# Mutational analysis of an antibody interface with a response regulator receiver protein

The starting design is an antibody Fv, with heavy (HC) and light (LC) variable domains, directed against a response regulator receiver protein from Desulfonatronospira.

Target sequence: MTTSQVLFISTEDHDEQVQNMLVDYGVQVTKISSMQELKEPETKGEYSIVFLDLDLPCVSNNSIYWLRKMTGQAWIIGLSSKRYHPELKESMRSDIFAVLGKPAHSRELQYCLHSLFDLQDG

Starting design: VH: EVQLVESGGGLMRPGGSLKLSCAASGFTFSDYEMSWVRQTPEKRLEWVAYISDDGEDIYYADTEKGRFTISRDNAKNTLYLQLSSLKIEDTAMYYCVRLLYAVLLLEYWGQGTSVTVSS VL: DIKMTQSPSSMYASLGERVTFTCKASQDISGHLSWFQQRPGKSPKTLIYRAKFKHDGVPSRFSGSGSGQDYSLTISSLEYEDMGVYFCLQHYDEPYTFGGGTKLELK

In silico complex, binder last:
Amino acid sequence: MTTSQVLFISTEDHDEQVQNMLVDYGVQVTKISSMQELKEPETKGEYSIVFLDLDLPCVSNNSIYWLRKMTGQAWIIGLSSKRYHPELKESMRSDIFAVLGKPAHSRELQYCLHSLFDLQDG
Amino acid sequence: EVQLVESGGGLMRPGGSLKLSCAASGFTFSDYEMSWVRQTPEKRLEWVAYISDDGEDIYYADTEKGRFTISRDNAKNTLYLQLSSLKIEDTAMYYCVRLLYAVLLLEYWGQGTSVTVSS
Amino acid sequence: DIKMTQSPSSMYASLGERVTFTCKASQDISGHLSWFQQRPGKSPKTLIYRAKFKHDGVPSRFSGSGSGQDYSLTISSLEYEDMGVYFCLQHYDEPYTFGGGTKLELK
């Protein structure tokens, strides 16, 4: 039985609420500041969930596509200061499971986590 | 407990106007996006409009007509739908719906308020 | 606009039977689909979101599946309270559109 691997890609500390809720799921959490760090051996690998800060300048449909490929098709949850991302429409349809605010609304976060971890158990 | 109570429906003639209200209780109204969904007499469901939690983002299913206006008053925990230039095809049960925005979940539906438009 | 087709418009089934509802999209909607139940005289109630995830409080006998253009809702063992009309909704592209519904009645 493998421990689920969760990745945060963010330069900010807004992820504390998410990490607190993850404690109940017994997962391993890795935090990096950019997608480029995934090239490093210690961070390279398969992840179940990626929390991606959509406010990062490198974020695009292409970089999100490669992020999923490099992480073993991880489910992506966006973290965003903005409600509307027309530049990411392709990713919203195909690669991003949900987008949460900063700070995340606790009930939305709960639903996302329950859905994704229940899927892994089943 | 979450409650959504619609009101303001009635019998109208074509060309009339009507303002629907939805009183929300049992949750922090200002944290949630809201929608109006209607059900025609033929039982077809149609998404009418939605509004963000702070009221800044609004979308209408039929933007070309400009006949409906969604709004909210977070201080009064109330969602509104202004119906103008009513047509017979606007006859429907109108439901107030609370959204879980991140996953576009239509989580809770009110009991509805009936609008009938006939000559 | 994306058209959602539900067939048949009504069906009959017996208590304890496995029942499957289908919903076909006019294009690939990549799992952006919800299922709703409307019992007689009641407002709609969400059962499934994102094709396969159960909303809180939905009985375990309900499950959703499908991908691309073709989606299904299954009741593993029909109970009396499951009578009503079942709708699907796509939220892949605006305007978001519902299927026409399938009415389920006891045999």

Numbering is sequential along each chain, and residues without an HC or LC prefix belong to the target. All structures and binding outcomes here are computed, not measured.

The HC CDR3 loop lies against the helix bearing R107, E108 and Y111, while HC E33 pairs with R83 in a nearby loop. LC CDR2 covers F97 and continues along the helix to L119, and LC CDR1 and CDR3 meet R93. Each candidate is built from and compared with the template, the best design so far.

## 1. HC S52M, HC E107R and LC K52R

This candidate is less likely to bind, by the model, and no reliable pose emerges. HC S52 and LC K52 make little or no contact in the template, but HC E107 in CDR3 forms a salt bridge with R107. Reversing its charge plausibly introduces repulsion, although that mutation is not tested alone.

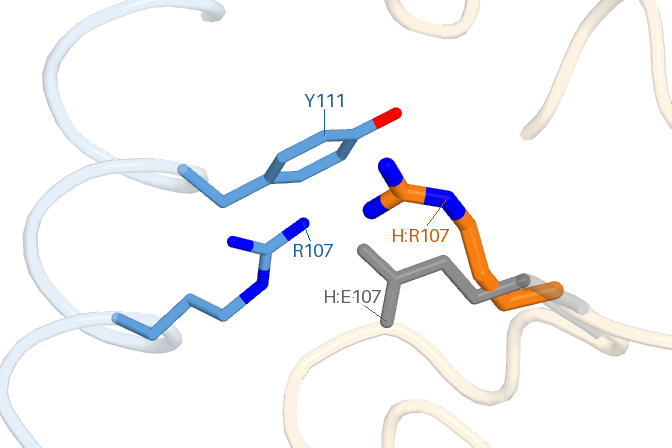
HC E107R beside R107 and Y111, with the old side chain gray, the new one orange and target residues blue. Dashes in these pictures mark polar contacts in a single prediction; the discussion ignores those that don't recur across predictions.

## 2. LC Y49H and LC D56M

The calculation rates this pair level with the template, which is retained. At framework position LC 49, histidine still lies against Y111 and hydrogen bonds to it instead of S115. LC M56 gives up the aspartate's salt bridge with R107 and hydrogen bonds to Y111, resting against Y111 and H114. Gains and losses may cancel.

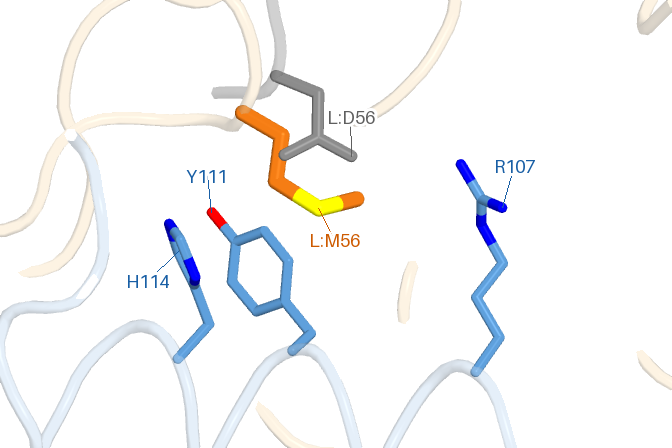
LC D56M with R107, Y111 and H114.

## 3. HC D57H and HC Y101F

Predicted binding is essentially unchanged, and neither mutation is kept. HC D57 in CDR2 only grazes R83, whereas histidine reaches Y84. HC F101 preserves the tyrosine's contact with R83 and backbone hydrogen bond to E108, and also meets Y84, suggesting that the hydroxyl is dispensable.

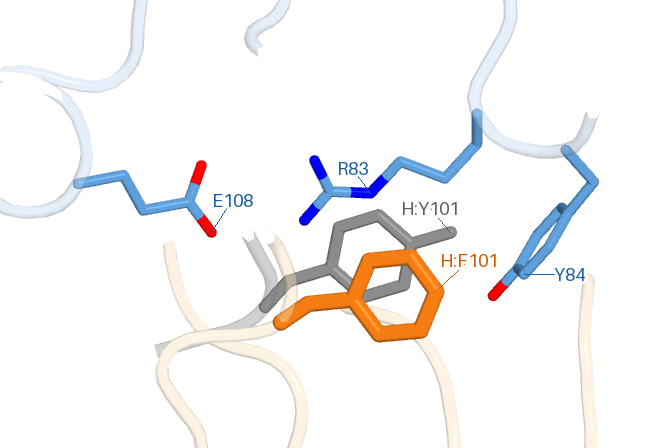
HC Y101F with R83, Y84 and E108.

## 4. HC Y101N, LC Y49K and LC F53Y

The calculation disfavors this combination. HC N101 keeps its contacts with R83 and E108, but LC K49 lacks the hydrogen bond to S115 and LC Y53 no longer reaches L119. The HC E33 salt bridge with R83 and the HC L105 contact with Y111 also disappear. Losing aromatic rings may loosen the fit, though no single mutation can be blamed.

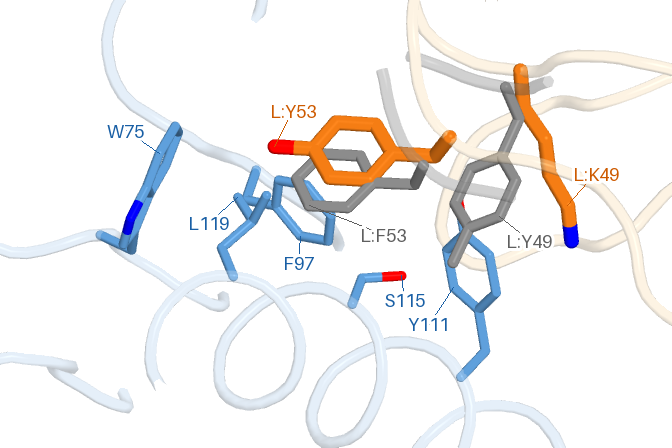
LC F53Y and LC Y49K with W75, F97, Y111, S115 and L119.

## 5. HC E33D, HC D57H and LC D56M

By the model, this candidate is more likely to bind, and it becomes the template. The shorter HC D33 in CDR1 maintains the salt bridge with R83, while HC H57 lies against both R83 and Y84. LC M56 again trades polar bonds for packing, now along Q110, Y111 and H114. The latter two mutations each appeared in a neutral candidate, so the gain may come from HC E33D or from the combination.

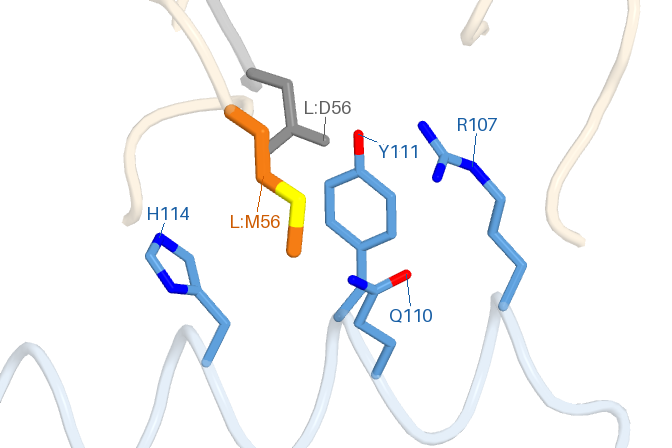
LC D56M with R107, Q110, Y111 and H114.

## 6. HC L100V, HC L105P and LC F53S

These mutations are strongly disfavored by the calculation, which finds no dependable pose. In the template, the two CDR3 leucines cover Y111, with HC L100 also meeting R107 and E108, and LC F53 sits among F97, S115, L116 and L119. Smaller side chains probably leave these surfaces uncovered, and proline may distort the loop.

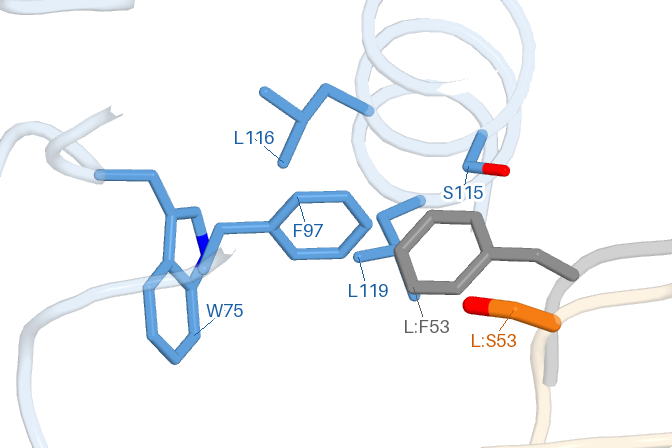
LC F53S with W75, F97, S115, L116 and L119.

## 7. HC D31N, HC A102I and LC F53T

Binding becomes far less likely, by the model, and the pose is uncertain. HC D31 bonds to H105 through its backbone, which asparagine could also do. HC A102 fits against E108 and forms a backbone hydrogen bond to it, so a branched isoleucine may crowd the site. Threonine, like serine, would poorly replace the ring of LC F53.

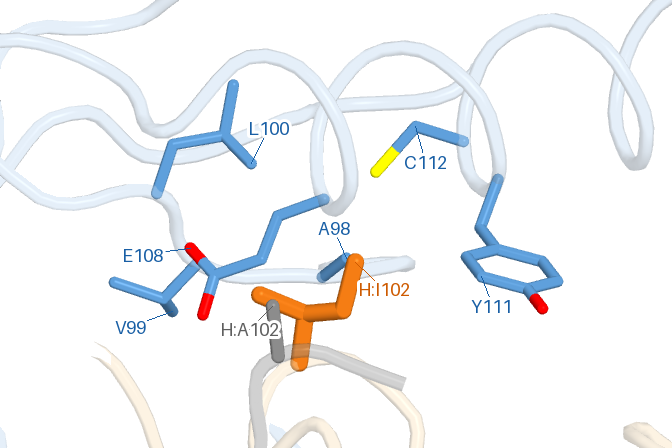
HC A102I with A98, V99, L100, E108, Y111 and C112.

## 8. HC A102N and HC Y108F

The calculation heavily disfavors this pair. HC N102 keeps the backbone bond to E108, adds a side-chain hydrogen bond and touches V99. HC F108 loses the tyrosine's marginal contact with R107, and a salt bridge between HC D53 and R83 lapses. These changes hardly explain so large a decline, although the isoleucine result also suggests limited room at HC 102.

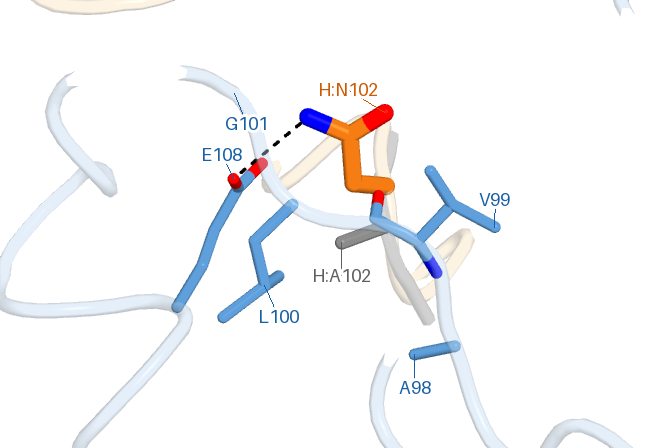
HC A102N with A98, V99, L100, G101 and E108.

## 9. HC D31E, HC Y32F and HC V103R

This candidate is much less likely to bind, by the model, and cannot be placed with confidence. The CDR1 mutations, at positions contacting H105, are conservative. HC V103, however, lightly touches F97, A98 and C112, and a long, charged arginine in these nonpolar surroundings is the likeliest cause.

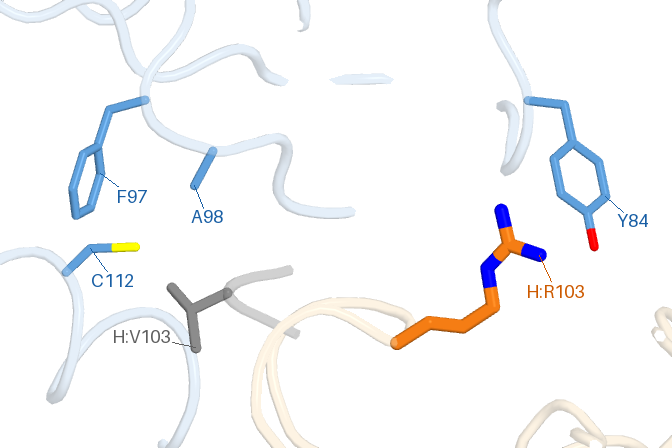
HC V103R, laid onto the earlier design's pose, with Y84, F97, A98 and C112.

## 10. LC Y49H and LC Y92N

The pair is favored by the calculation and joins the template. LC H49 loses the tyrosine's contacts with S115 and the Y111 backbone, but hydrogen bonds to the Y111 side chain, which HC V103 now also touches. In CDR3, LC N92 replaces packing against R93 with a hydrogen bond, a natural role for an amide beside arginine. Since LC Y49H was earlier part of a neutral pair, LC Y92N may matter more, but the backgrounds differ.

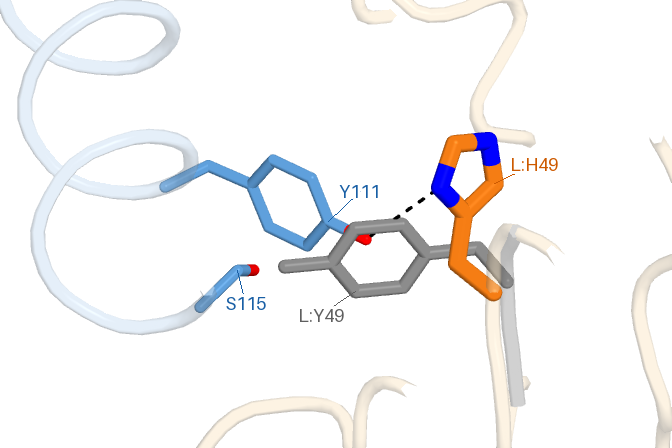
LC Y49H with Y111 and S115.

## 11. LC S30A and LC H55Y

The model finds this candidate more likely to bind, and both mutations are carried forward. LC A30 in CDR1 rests against R93, which serine only brushed, and R93 switches its salt bridge from LC D93 to LC D28. LC Y55 keeps the histidine's packing on Y111 and adds a hydrogen bond to R107, plausibly through its longer reach.

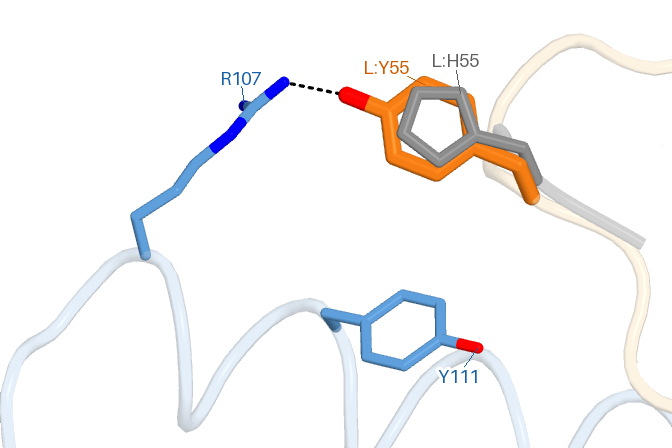
LC H55Y with R107 and Y111.

## 12. HC L100W and LC Y55D

These mutations are sharply disfavored by the calculation, leaving no trustworthy pose. Tryptophan may be too bulky where HC L100 meets R107 and E108. Aspartate at LC 55 complements the charge of R107, but removes the ring that lies against Y111.

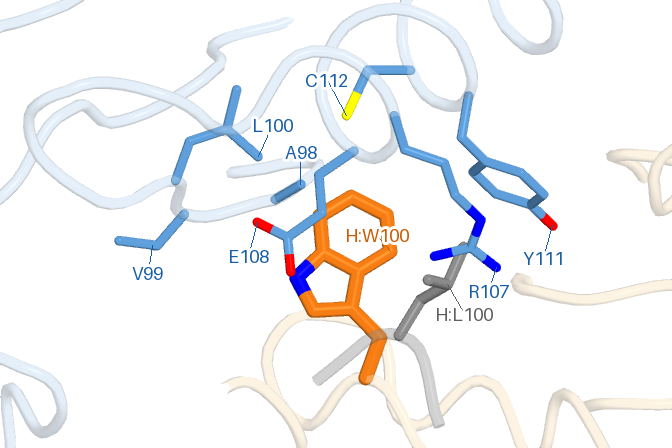
HC L100W with A98, V99, L100, R107, E108, Y111 and C112.

## 13. HC Y101F, LC A30S and LC K52Q

By the model, this candidate is about as likely to bind as the template, which stays. HC F101 again keeps its contacts and adds Y84. LC S30 hydrogen bonds to R93 as the LC D28 salt bridge lapses, and LC Q52 remains peripheral, near W75 and L119. Tolerance of the returning serine suggests that LC H55Y drove the gain in candidate 11.

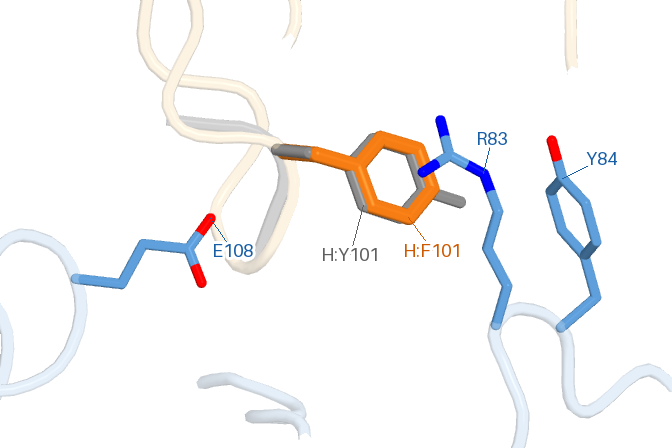
HC Y101F with R83, Y84 and E108.

## 14. LC R50H and LC F53V

The calculation strongly disfavors this candidate and yields no convincing pose. LC R50 in CDR2 hydrogen bonds to the backbone of I96 and F97, probably beyond histidine's reach. Valine is nonpolar but seems too small to span W75, F97, S115, L116 and L119 as LC F53 does.

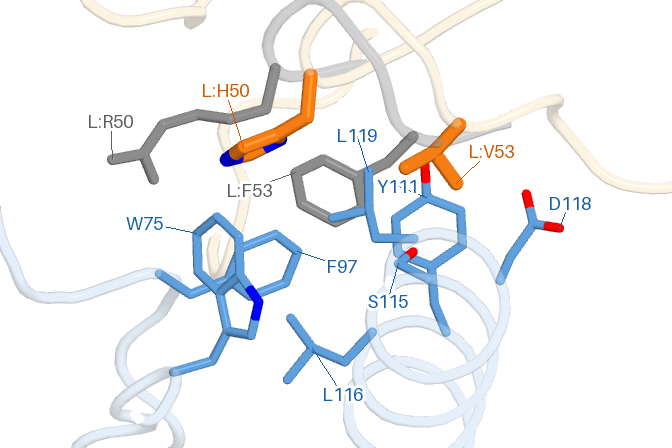
LC F53V and LC R50H with W75, F97, Y111, S115, L116, D118 and L119.

## What the predictions favor

The best design is candidate 11, which is far more likely to bind than the starting design, by the model, and has a confidently predicted interface. It carries HC E33D and D57H, and LC S30A, Y49H, H55Y, D56M and Y92N.

Final design: VH: EVQLVESGGGLMRPGGSLKLSCAASGFTFSDYDMSWVRQTPEKRLEWVAYISDDGEHIYYADTEKGRFTISRDNAKNTLYLQLSSLKIEDTAMYYCVRLLYAVLLLEYWGQGTSVTVSS VL: DIKMTQSPSSMYASLGERVTFTCKASQDIAGHLSWFQQRPGKSPKTLIHRAKFKYMGVPSRFSGSGSGQDYSLTISSLEYEDMGVYFCLQHNDEPYTFGGGTKLELK

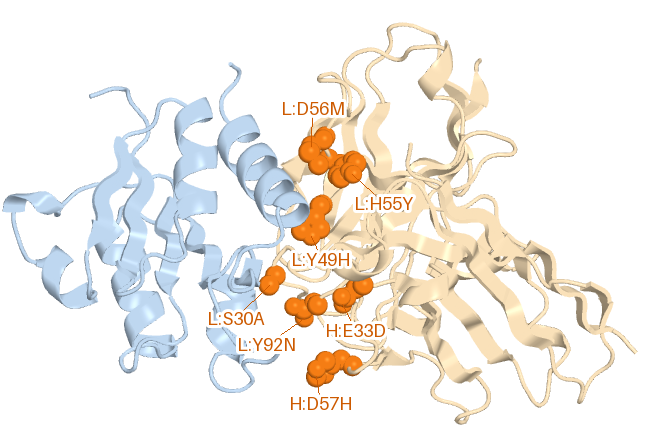
The final complex, with the target pale blue, the binder pale orange and side chains that differ from the start as orange spheres.

The predictions favor enclosing Y111 with aromatic and nonpolar side chains at LC 49, 55 and 56 and HC 103 and 105, and filling the patch between F97 and L119 with phenylalanine at LC 53. Every candidate replacing that phenylalanine fares worse. Near E108, they favor leucine at HC 100, an aromatic ring at HC 101 and alanine at HC 102. The target's arginines suit acidic or hydrogen-bonding partners: HC D33 for R83, with HC H57 alongside, HC E107 and LC Y55 for R107, and LC D28 and N92 for R93.

Because mutations are only tested in groups, individual preferences remain inferences. The calculations nonetheless argue against enlarging HC 100 or 102, placing arginine at HC 103 or 107, shortening LC R50, and shrinking the side chains that cover the target's nonpolar surface.